Editing a minibinder against an HTH asnC-type domain-containing protein

A phenylalanine on a helix, beside an exposed beta strand, marked the site on the target, an HTH asnC-type domain-containing protein from Blautia. Every structure and binding effect described here was computed, not measured.

Target sequence: MDSTDKKILNILQGNARISMKELGTLVGLTSPAVTERVRRLEEEGIIEGYRTIIKRGKIQKGMAAFINMEIPSSSWQKLARYCQDSPYVLELYHTIGVYGATMKVFVPDTGQFEGLLGELGKFGNTVSSVILSSKFSKKELPE

Starting binder sequence: GEDELVEELASELRDILENGNEDNITLSATIKLSQFSKIYDALKKVVDELADDDQLVIFTYRLKN

Folding the sequences together gives this model.
Amino acid sequence: MDSTDKKILNILQGNARISMKELGTLVGLTSPAVTERVRRLEEEGIIEGYRTIIKRGKIQKGMAAFINMEIPSSSWQKLARYCQDSPYVLELYHTIGVYGATMKVFVPDTGQFEGLLGELGKFGNTVSSVILSSKFSKKELPE
Amino acid sequence: GEDELVEELASELRDILENGNEDNITLSATIKLSQFSKIYDALKKVVDELADDDQLVIFTYRLKN
Repeated sequence: MDSTDKKILNILQGNARISMKELGTLVGLTSPAVTERVRRLEEEGIIEGYRTIIKRGKIQKGMAAFINMEIPSSSWQKLARYCQDSPYVLELYHTIGVYGATMKVFVPDTGQFEGLLGELGKFGNTVSSVILSSKFSKKELPE
Repeated sequence: GEDELVEELASELRDILENGNEDNITLSATIKLSQFSKIYDALKKVVDELADDDQLVIFTYRLKN
């Protein structure tokens, strides 16, 4: 992987919908040349995929929270499968230290949040931080 | 009772928001799971009424039996 590949990756992280013509212009390659580089990065698995980032608060009202869990290592795979299948868990991290797992969730209402906490409690103890005010920056959007 | 904790947390948050210049507010408690919805609803009502757009309010809790 060379410096041109790194420049391509940095641009795509900011705008994955950029045209190959425009991307090529920014990195000093023809459209076919940059297209081939992107395809190779995808084939090699350096680019794992693309994902639409959705501002969930614009779609529906809901609650954002971070949940830390004290879990034994033997429970990790079952927890991860549960979280992968859950519509509420946005991010899950396997952590080392006092907690074995940390996750970010978005849940429509308190009843569904209680349900989630009940299911997570089967894996271990939780310490949760619910965001009551949605603003961390001066604007609604994350930076 | 359960309602006493709900009222205590809401009153504490109201006092902080009415008297405060705080940009970042965290309330903490150990609660039963059955109390969560009432606590959340009460605290959210206070935040919706009193918190400025640039205030961050977080409720951190640990569950008890």

In the starting model, the second helix of the 65-residue binder rested against target Met63, Thr110, Phe113, Glu114, Leu117, Val130 and Leu132. The binder's second strand paired through backbone hydrogen bonds with the target strand from Ser128 to Ser133. Each design was made from, and compared with, the best one so far, called the reference.

1. Binder glycine 1, which had no lasting contact with the target, was changed to serine. Predicted affinity stayed about level, and the reference was kept. Ser1 found no partner either.

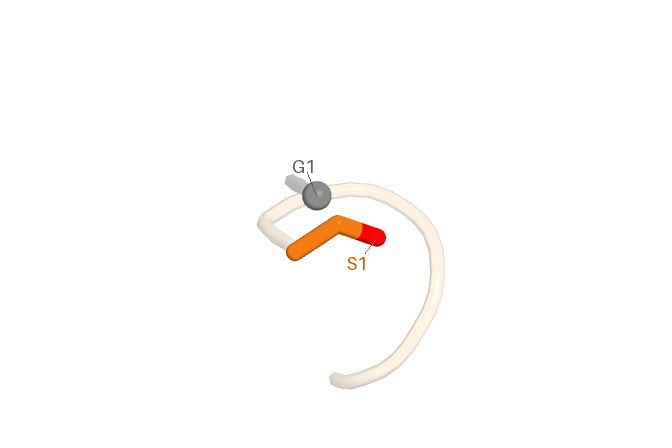
Glycine 1 to serine, with the old residue in gray and the new in orange; target residues, blue in other close-ups, were too distant to draw. In every panel, a dashed line is a polar contact in that particular model; a bond that most other predictions lack is treated as absent in the text.

2. The edits were glutamate 22 to serine, aspartate 41 to lysine and tyrosine 61 to isoleucine. Binder Glu22 lay outside the interface, Asp41 grazed target Thr110, and Tyr61 rested on target Phe113, Leu117 and Ser128. Predicted affinity was much higher, and this design became the reference. Ile61 kept the packing and backbone bond with target Ser128 but fell short of the target helix, while Ser22 and Lys41 gained nothing. Binder Leu63 now reached target Leu117, and binder Ser37 lost a hydrogen bond to target Glu114. Removing a hydroxyl from a nonpolar patch may have helped, but no edit was tested alone.

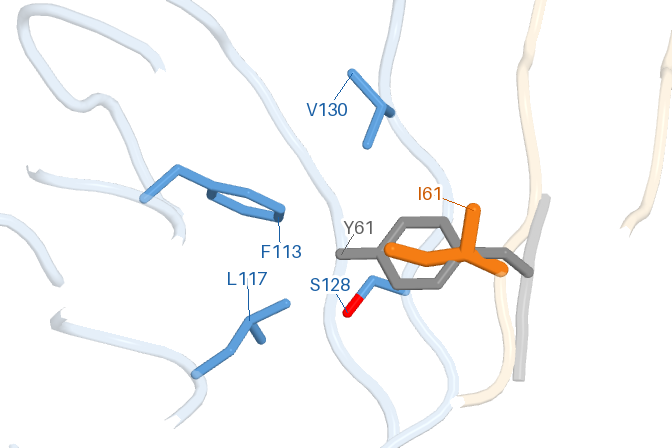
Tyrosine 61 to isoleucine, with target Phe113, Leu117, Ser128 and Val130.

3. This design changed asparagine 24 to aspartate, phenylalanines 36 and 59 to histidine, and arginine 62 to serine. Binder Asn24 had hydrogen-bonded to target Lys135, and Phe36 had nestled among target Met63, Thr110, Phe113, Glu114 and Val130. On the binder strand, Phe59 had paired with target Val130 and covered Leu132, while Arg62 had leaned on target Val127. The set was predicted to be very harmful and was dropped. No reliable bound arrangement emerged, so new contacts were unknown. Polar histidines were plausibly poor partners for this greasy surface.

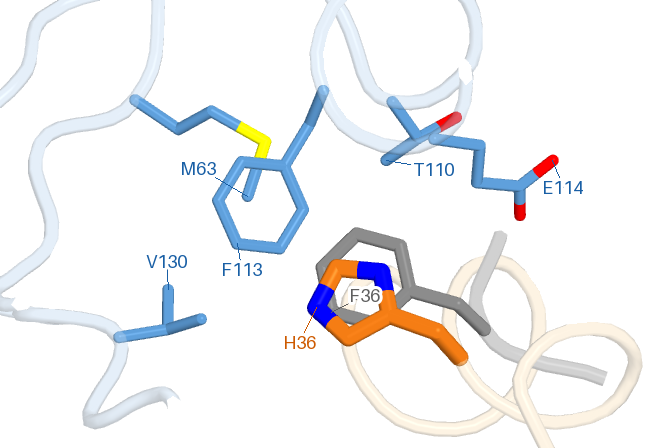
Phenylalanine 36 to histidine, with target Met63, Thr110, Phe113, Glu114 and Val130.

4. Asparagine 19 went to tyrosine, aspartate 23 to lysine, leucine 27 to isoleucine and aspartate 53 to proline. Of these binder residues, only the aspartates brushed the target, both at its Lys135 and the latter also at its Ser134. The edits were predicted to be harmless but offered no gain, so the reference stood. The new loop residues remained just as peripheral, which probably explained the tolerance.

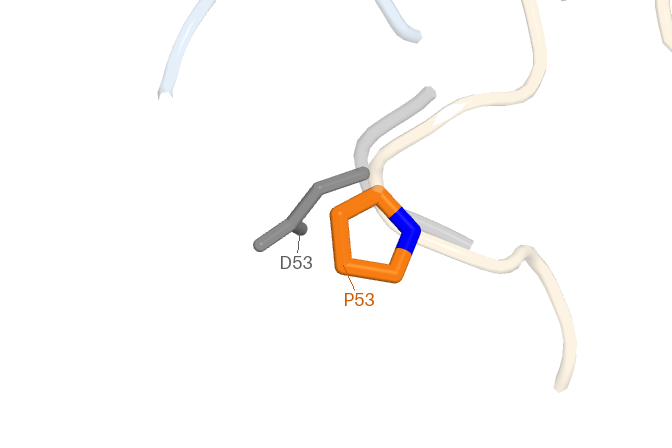
Aspartate 53 to proline, with no target residue near enough to draw.

5. Binder isoleucine 61, in contact only with target Ser128, was changed to phenylalanine. This single edit was predicted to be helpful and was carried forward. Phe61 retained the backbone bond and extended to target Phe113 and Leu117. Binder Thr60 also settled against target Ser129, and binder Arg62 formed a salt bridge with target Glu70. The ring likely restored the reach of the original tyrosine without the cost of burying a hydroxyl.

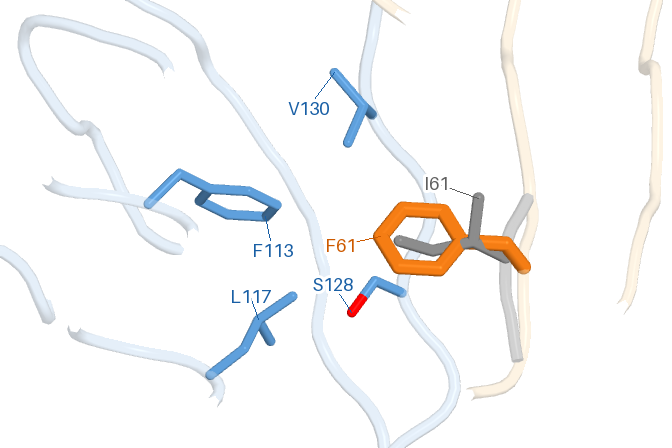
Isoleucine 61 to phenylalanine, with target Phe113, Leu117, Ser128 and Val130.

6. Binder lysine 45, on the second helix but without a stable target partner, was changed to alanine. Predicted affinity hardly moved, and the edit was not kept. Ala45 was equally detached, and binder Leu56 slipped off target Ser134 at no evident cost.

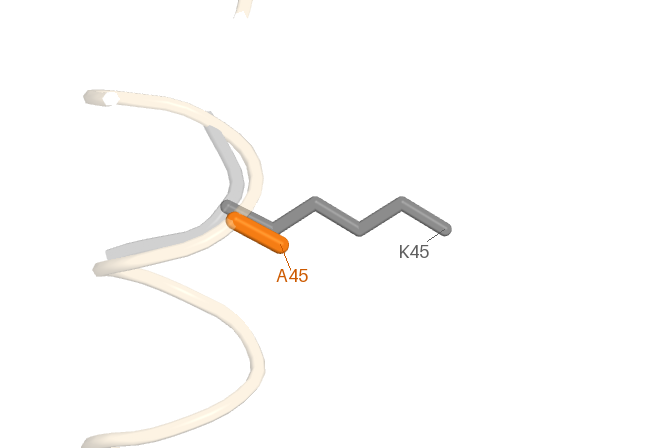
Lysine 45 to alanine, with no target residue within drawing range.

7. The edits were phenylalanine 36 to histidine, valine 57 to methionine and phenylalanine 61 to tyrosine. Both binder rings had pressed on target Phe113, and Val57 had lain along target Leu132 and Ser133. Predicted affinity was far lower, leaving the reference in place. His36 lost target Val130, Met57 kept its backbone bonds but no longer rested on target Ser133, and Tyr61 traded target Phe113 for Val130. Binder Ser37 regained its hydrogen bond to target Glu114. Added polarity in the hydrophobic center was a likely cause, though the methionine could have contributed.

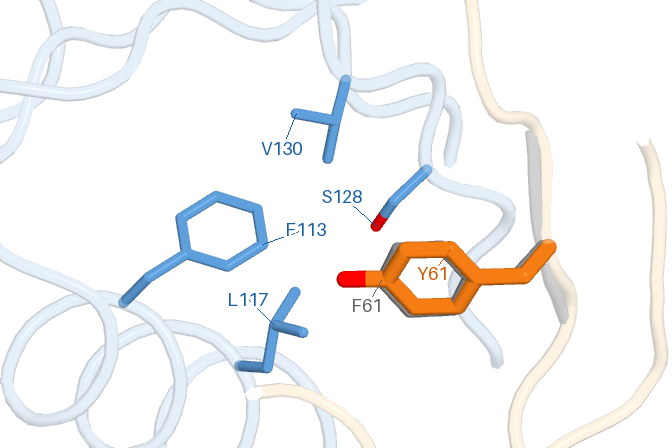
Phenylalanine 61 to tyrosine, with target Phe113, Leu117, Ser128 and Val130.

8. On the binder's second helix, leucine 33 went to phenylalanine, phenylalanine 36 to tyrosine and serine 37 to proline. Leu33 had touched target Glu114 and Leu117, Phe36 had occupied the patch around target Phe113, and Ser37 had hydrogen-bonded to target Thr110 and Glu114. The combination was predicted to be about neutral and was not adopted. Phe33 added target Thr110 and Phe113, Tyr36 lost target Glu114, and Pro37 sat against target Thr110 without hydrogen bonds. Binder Phe61 gained target Val130, while binder Tyr40 lost target Thr110. The extra packing may have offset the losses.

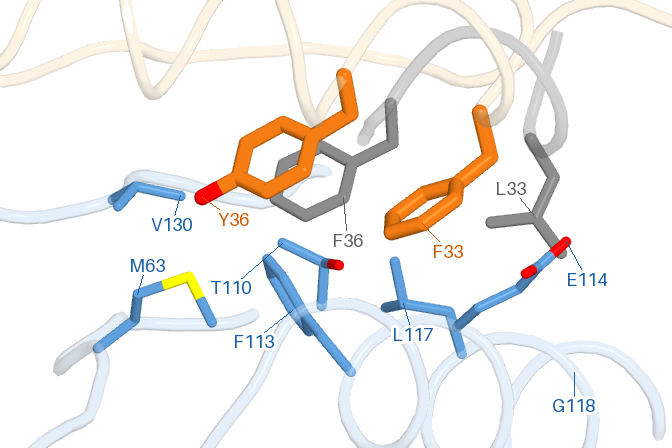
Phenylalanine 36 to tyrosine and leucine 33 to phenylalanine, with target residues including Met63, Thr110, Phe113, Glu114 and Leu117.

9. This design changed valine 47 to tryptophan, isoleucine 58 to valine and phenylalanine 61 to asparagine. Binder Val47 had met target Leu132, Ile58 target Ser129, and Phe61 target Phe113, Leu117 and Ser128. A steep fall in predicted affinity ruled the set out. The binder could not be placed with confidence. Tryptophan may have crowded its neighbors, and asparagine was probably too small and polar to replace the ring.

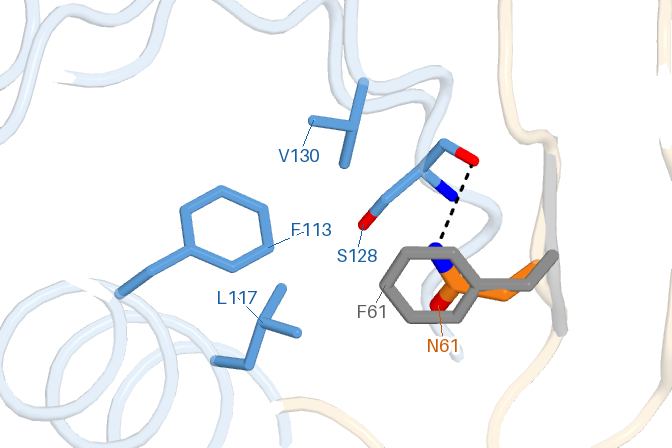
Phenylalanine 61 to asparagine, with target Phe113, Leu117, Ser128 and Val130.

10. Phenylalanine 36 went to tyrosine, aspartate 54 to tryptophan and leucine 56 to valine. Binder Phe36 had filled the patch around target Phe113, Asp54 had skimmed target Lys135, and Leu56 had rested on target Ser134. The edits were predicted to be harmful and were discarded. Tyr36 and Trp54 kept their predecessors' neighbors, but the shorter Val56 only grazed target Ser133, Ser134 and Lys135. That looser fit or the new hydroxyl might have been responsible.

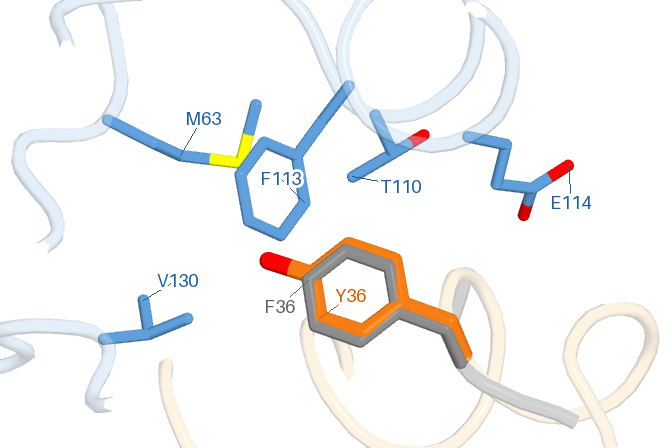
Phenylalanine 36 to tyrosine, with target Met63, Thr110, Phe113, Glu114 and Val130.

11. The edits were glutamate 2 to aspartate, leucine 27 to isoleucine and glutamine 55 to asparagine. Only binder Gln55 had engaged the target, through a backbone hydrogen bond to its Ser133. With predicted affinity essentially unchanged, the reference remained. Asn55 preserved the bond, presumably because it did not depend on side-chain length, although binder Thr60 stopped leaning on target Ser129.

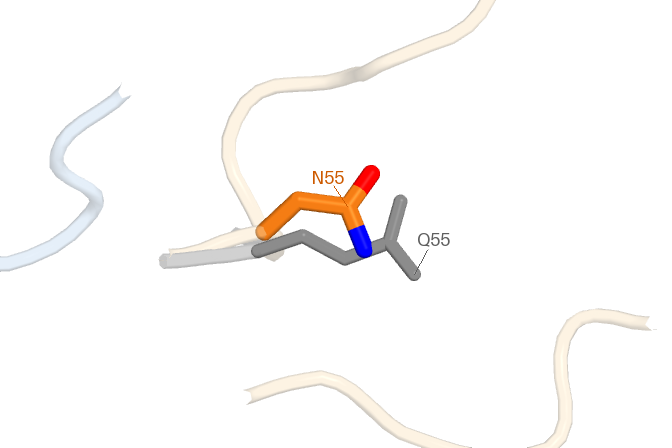
Glutamine 55 to asparagine, with no target residue close enough to show.

12. This design changed asparagine 24 to valine, leucine 27 to isoleucine, serine 28 to glutamate and lysine 41 to histidine. The first three, on the binder's first strand, had no persistent target contact in the reference, and Lys41 merely brushed target Thr110. Predicted affinity was higher, and all four edits entered the reference. His41 now sat against target Thr110, while the others stayed outside the interface. That contact may have helped, or the beta-branched valine and isoleucine may have steadied their strand; the effects could not be separated.

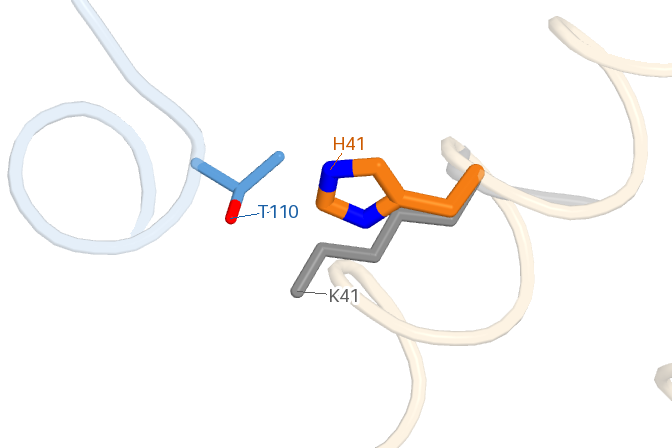
Lysine 41 to histidine, with target Thr110.

13. Valine 6 went to threonine, serine 22 to glutamate and aspartate 23 to lysine. Among them, only binder Asp23 had come near the target, at its Lys135. The set was predicted to be harmless, without improving on the reference. None of the new residues held a target contact. The uneventful return of glutamate suggested that binder Ser22 had contributed little in design 2.

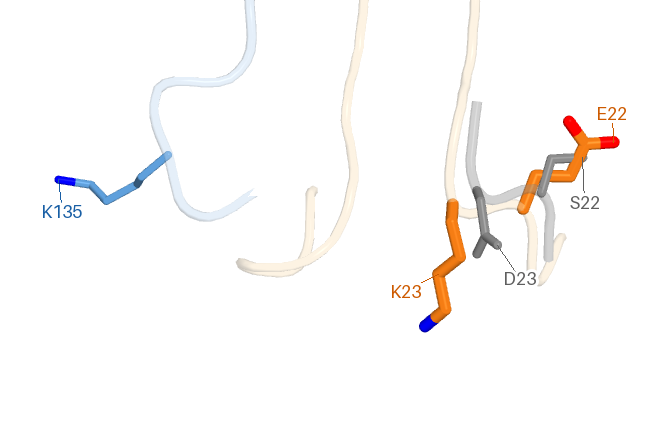
Aspartate 23 to lysine and serine 22 to glutamate, with target Lys135.

14. Glycine 1 to serine was tried on the updated reference, where this end of the binder was still free of the target. Predicted affinity was again about the same, and glycine stayed. Ser1 made no lasting contact, and binder Gln55 lost its backbone bond to target Ser133 without apparent penalty.

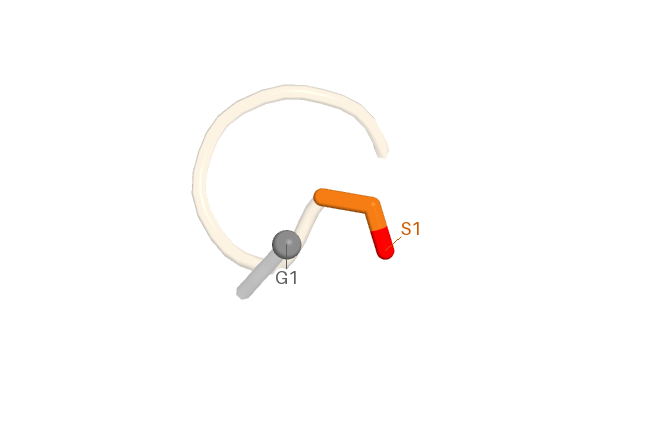
Glycine 1 to serine, with no target residue near enough to appear.

15. The edits were valine 47 to leucine, aspartate 54 to glutamine and leucine 56 to phenylalanine. Binder Val47 had touched target Leu132 and Ser133, while Leu56 had rested on target Lys135 and Asp54 had grazed it. Predicted affinity was lower, so the reference was retained. Leu47 kept only target Leu132, Gln54 stayed marginal, and Phe56 shifted to target Ser134. Binder Lys44 gained packing against target Leu132, but binder Leu63 lost target Leu117. The larger side chains may have nudged the binder out of its fit.

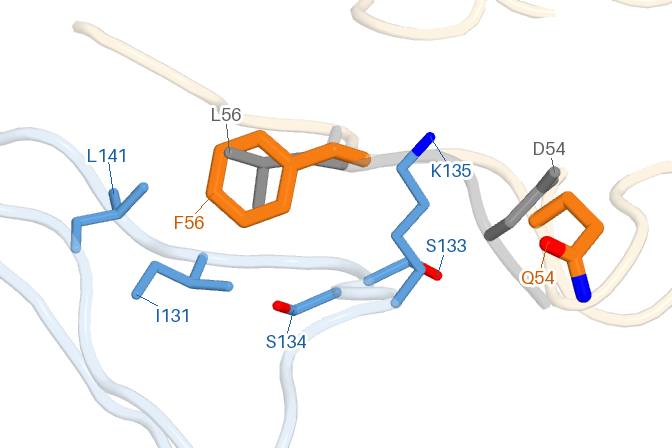
Leucine 56 to phenylalanine and aspartate 54 to glutamine, with target Ile131, Ser133, Ser134, Lys135 and Leu141.

16. Isoleucine 16, on the binder's first helix and outside the interface, was changed to arginine. The edit was predicted to make little difference and was left behind. Arg16 found no target partner, probably leaving its charge irrelevant to the interface.

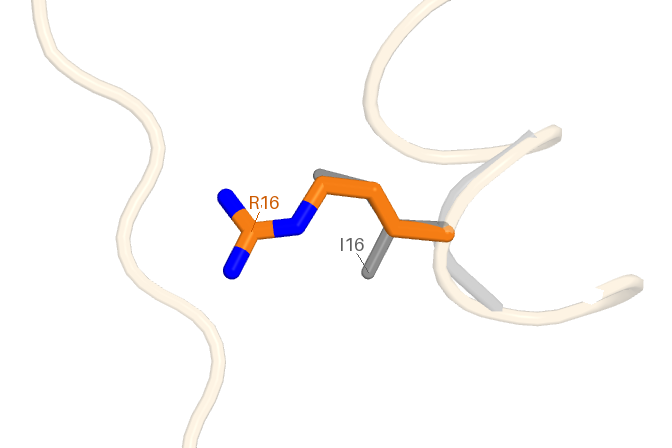
Isoleucine 16 to arginine, with no target residue in drawing range.

17. Aspartate 53 went to threonine, aspartate 54 to tryptophan, phenylalanine 59 to lysine and leucine 63 to histidine. The binder aspartates had skirted the target loop around Lys135, Phe59 had paired with target Val130 and covered Leu132, and Leu63 had met target Leu117. Together the edits were predicted to be strongly harmful, and none was kept. No trustworthy complex remained to inspect. Charged or polar groups facing the target leucines were a plausible cause.

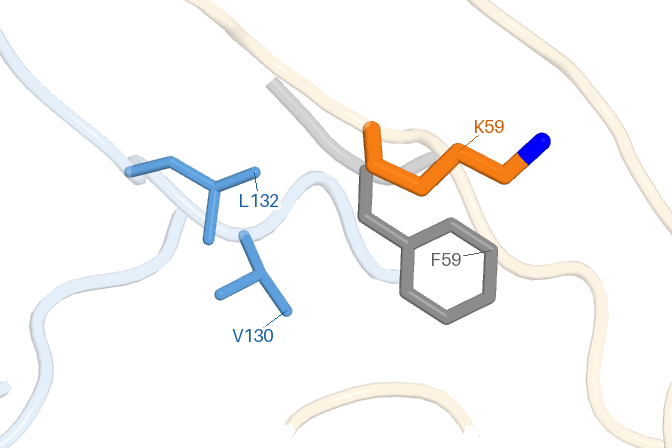
Phenylalanine 59 to lysine, with target Val130 and Leu132.

18. This design changed phenylalanine 36 to arginine, leucine 43 to isoleucine and phenylalanine 61 to methionine. The binder rings had shared target Phe113, and Leu43 had lain against target Leu132. Predicted affinity was much lower, and the reference held. The binder's placement was too uncertain to assign contacts. Burying a charge in the nonpolar patch seemed the likeliest problem, though that edit was not isolated.

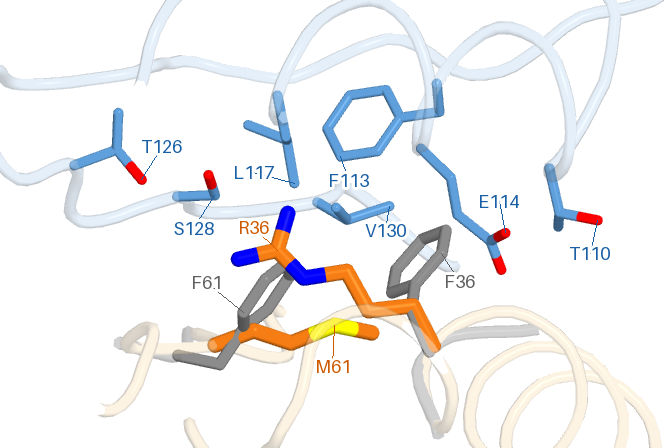
Phenylalanine 36 to arginine and phenylalanine 61 to methionine, laid onto the earlier design's pose, with target residues including Thr110, Phe113, Glu114, Leu117 and Val130.

Design 12 was the best overall, with a confidently modelled interface and far higher predicted affinity than the start. It differed from the starting binder by Ser22, Val24, Ile27, Glu28, His41 and Phe61.

Final binder sequence: GEDELVEELASELRDILENGNSDVITIEATIKLSQFSKIYHALKKVVDELADDDQLVIFTFRLKN

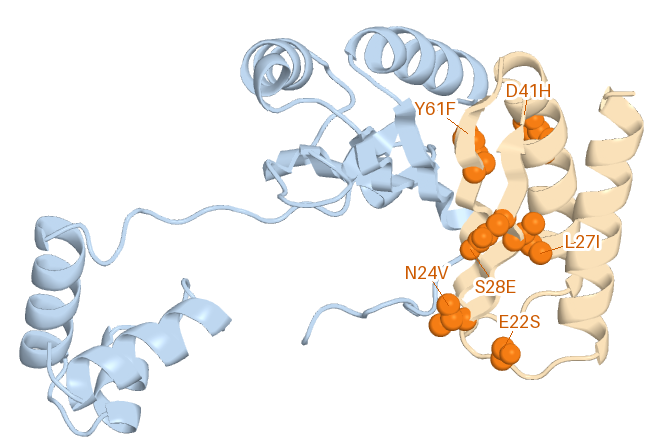
The whole final complex, with the target in pale blue, the binder in pale orange and side chains that differ from the start as orange spheres.

The predictions favored a binder that paired with the target strand and covered the adjoining hydrophobic surface. Binder positions 57, 59 and 61 supplied the backbone pairing. Phenylalanine at 61, reaching target Phe113 and Leu117, had the clearest support, having beaten isoleucine as a single edit. Evidence from combined edits also favored binder Phe36 beside target Met63 and Phe113, and binder Phe59 over target Leu132.

Around this center, the best model placed binder Tyr40, Leu43, Val47 and Val57 against target Leu132, and binder Leu33 and Leu63 against target Leu117. Polar residues completed the interface, with binder Ser37 and His41 at target Thr110, binder Thr60 at target Ser129, and binder Arg62 opposite target Glu70.

The predictions disfavored designs with histidine or arginine at binder position 36, histidine or lysine at 59, tyrosine, asparagine or methionine in place of Phe61, or extra bulk at 47, although each of these came with other edits. Tyrosine at 36 showed no advantage, and edits to the binder's first helix and the loop after it generally left predicted affinity about where it was.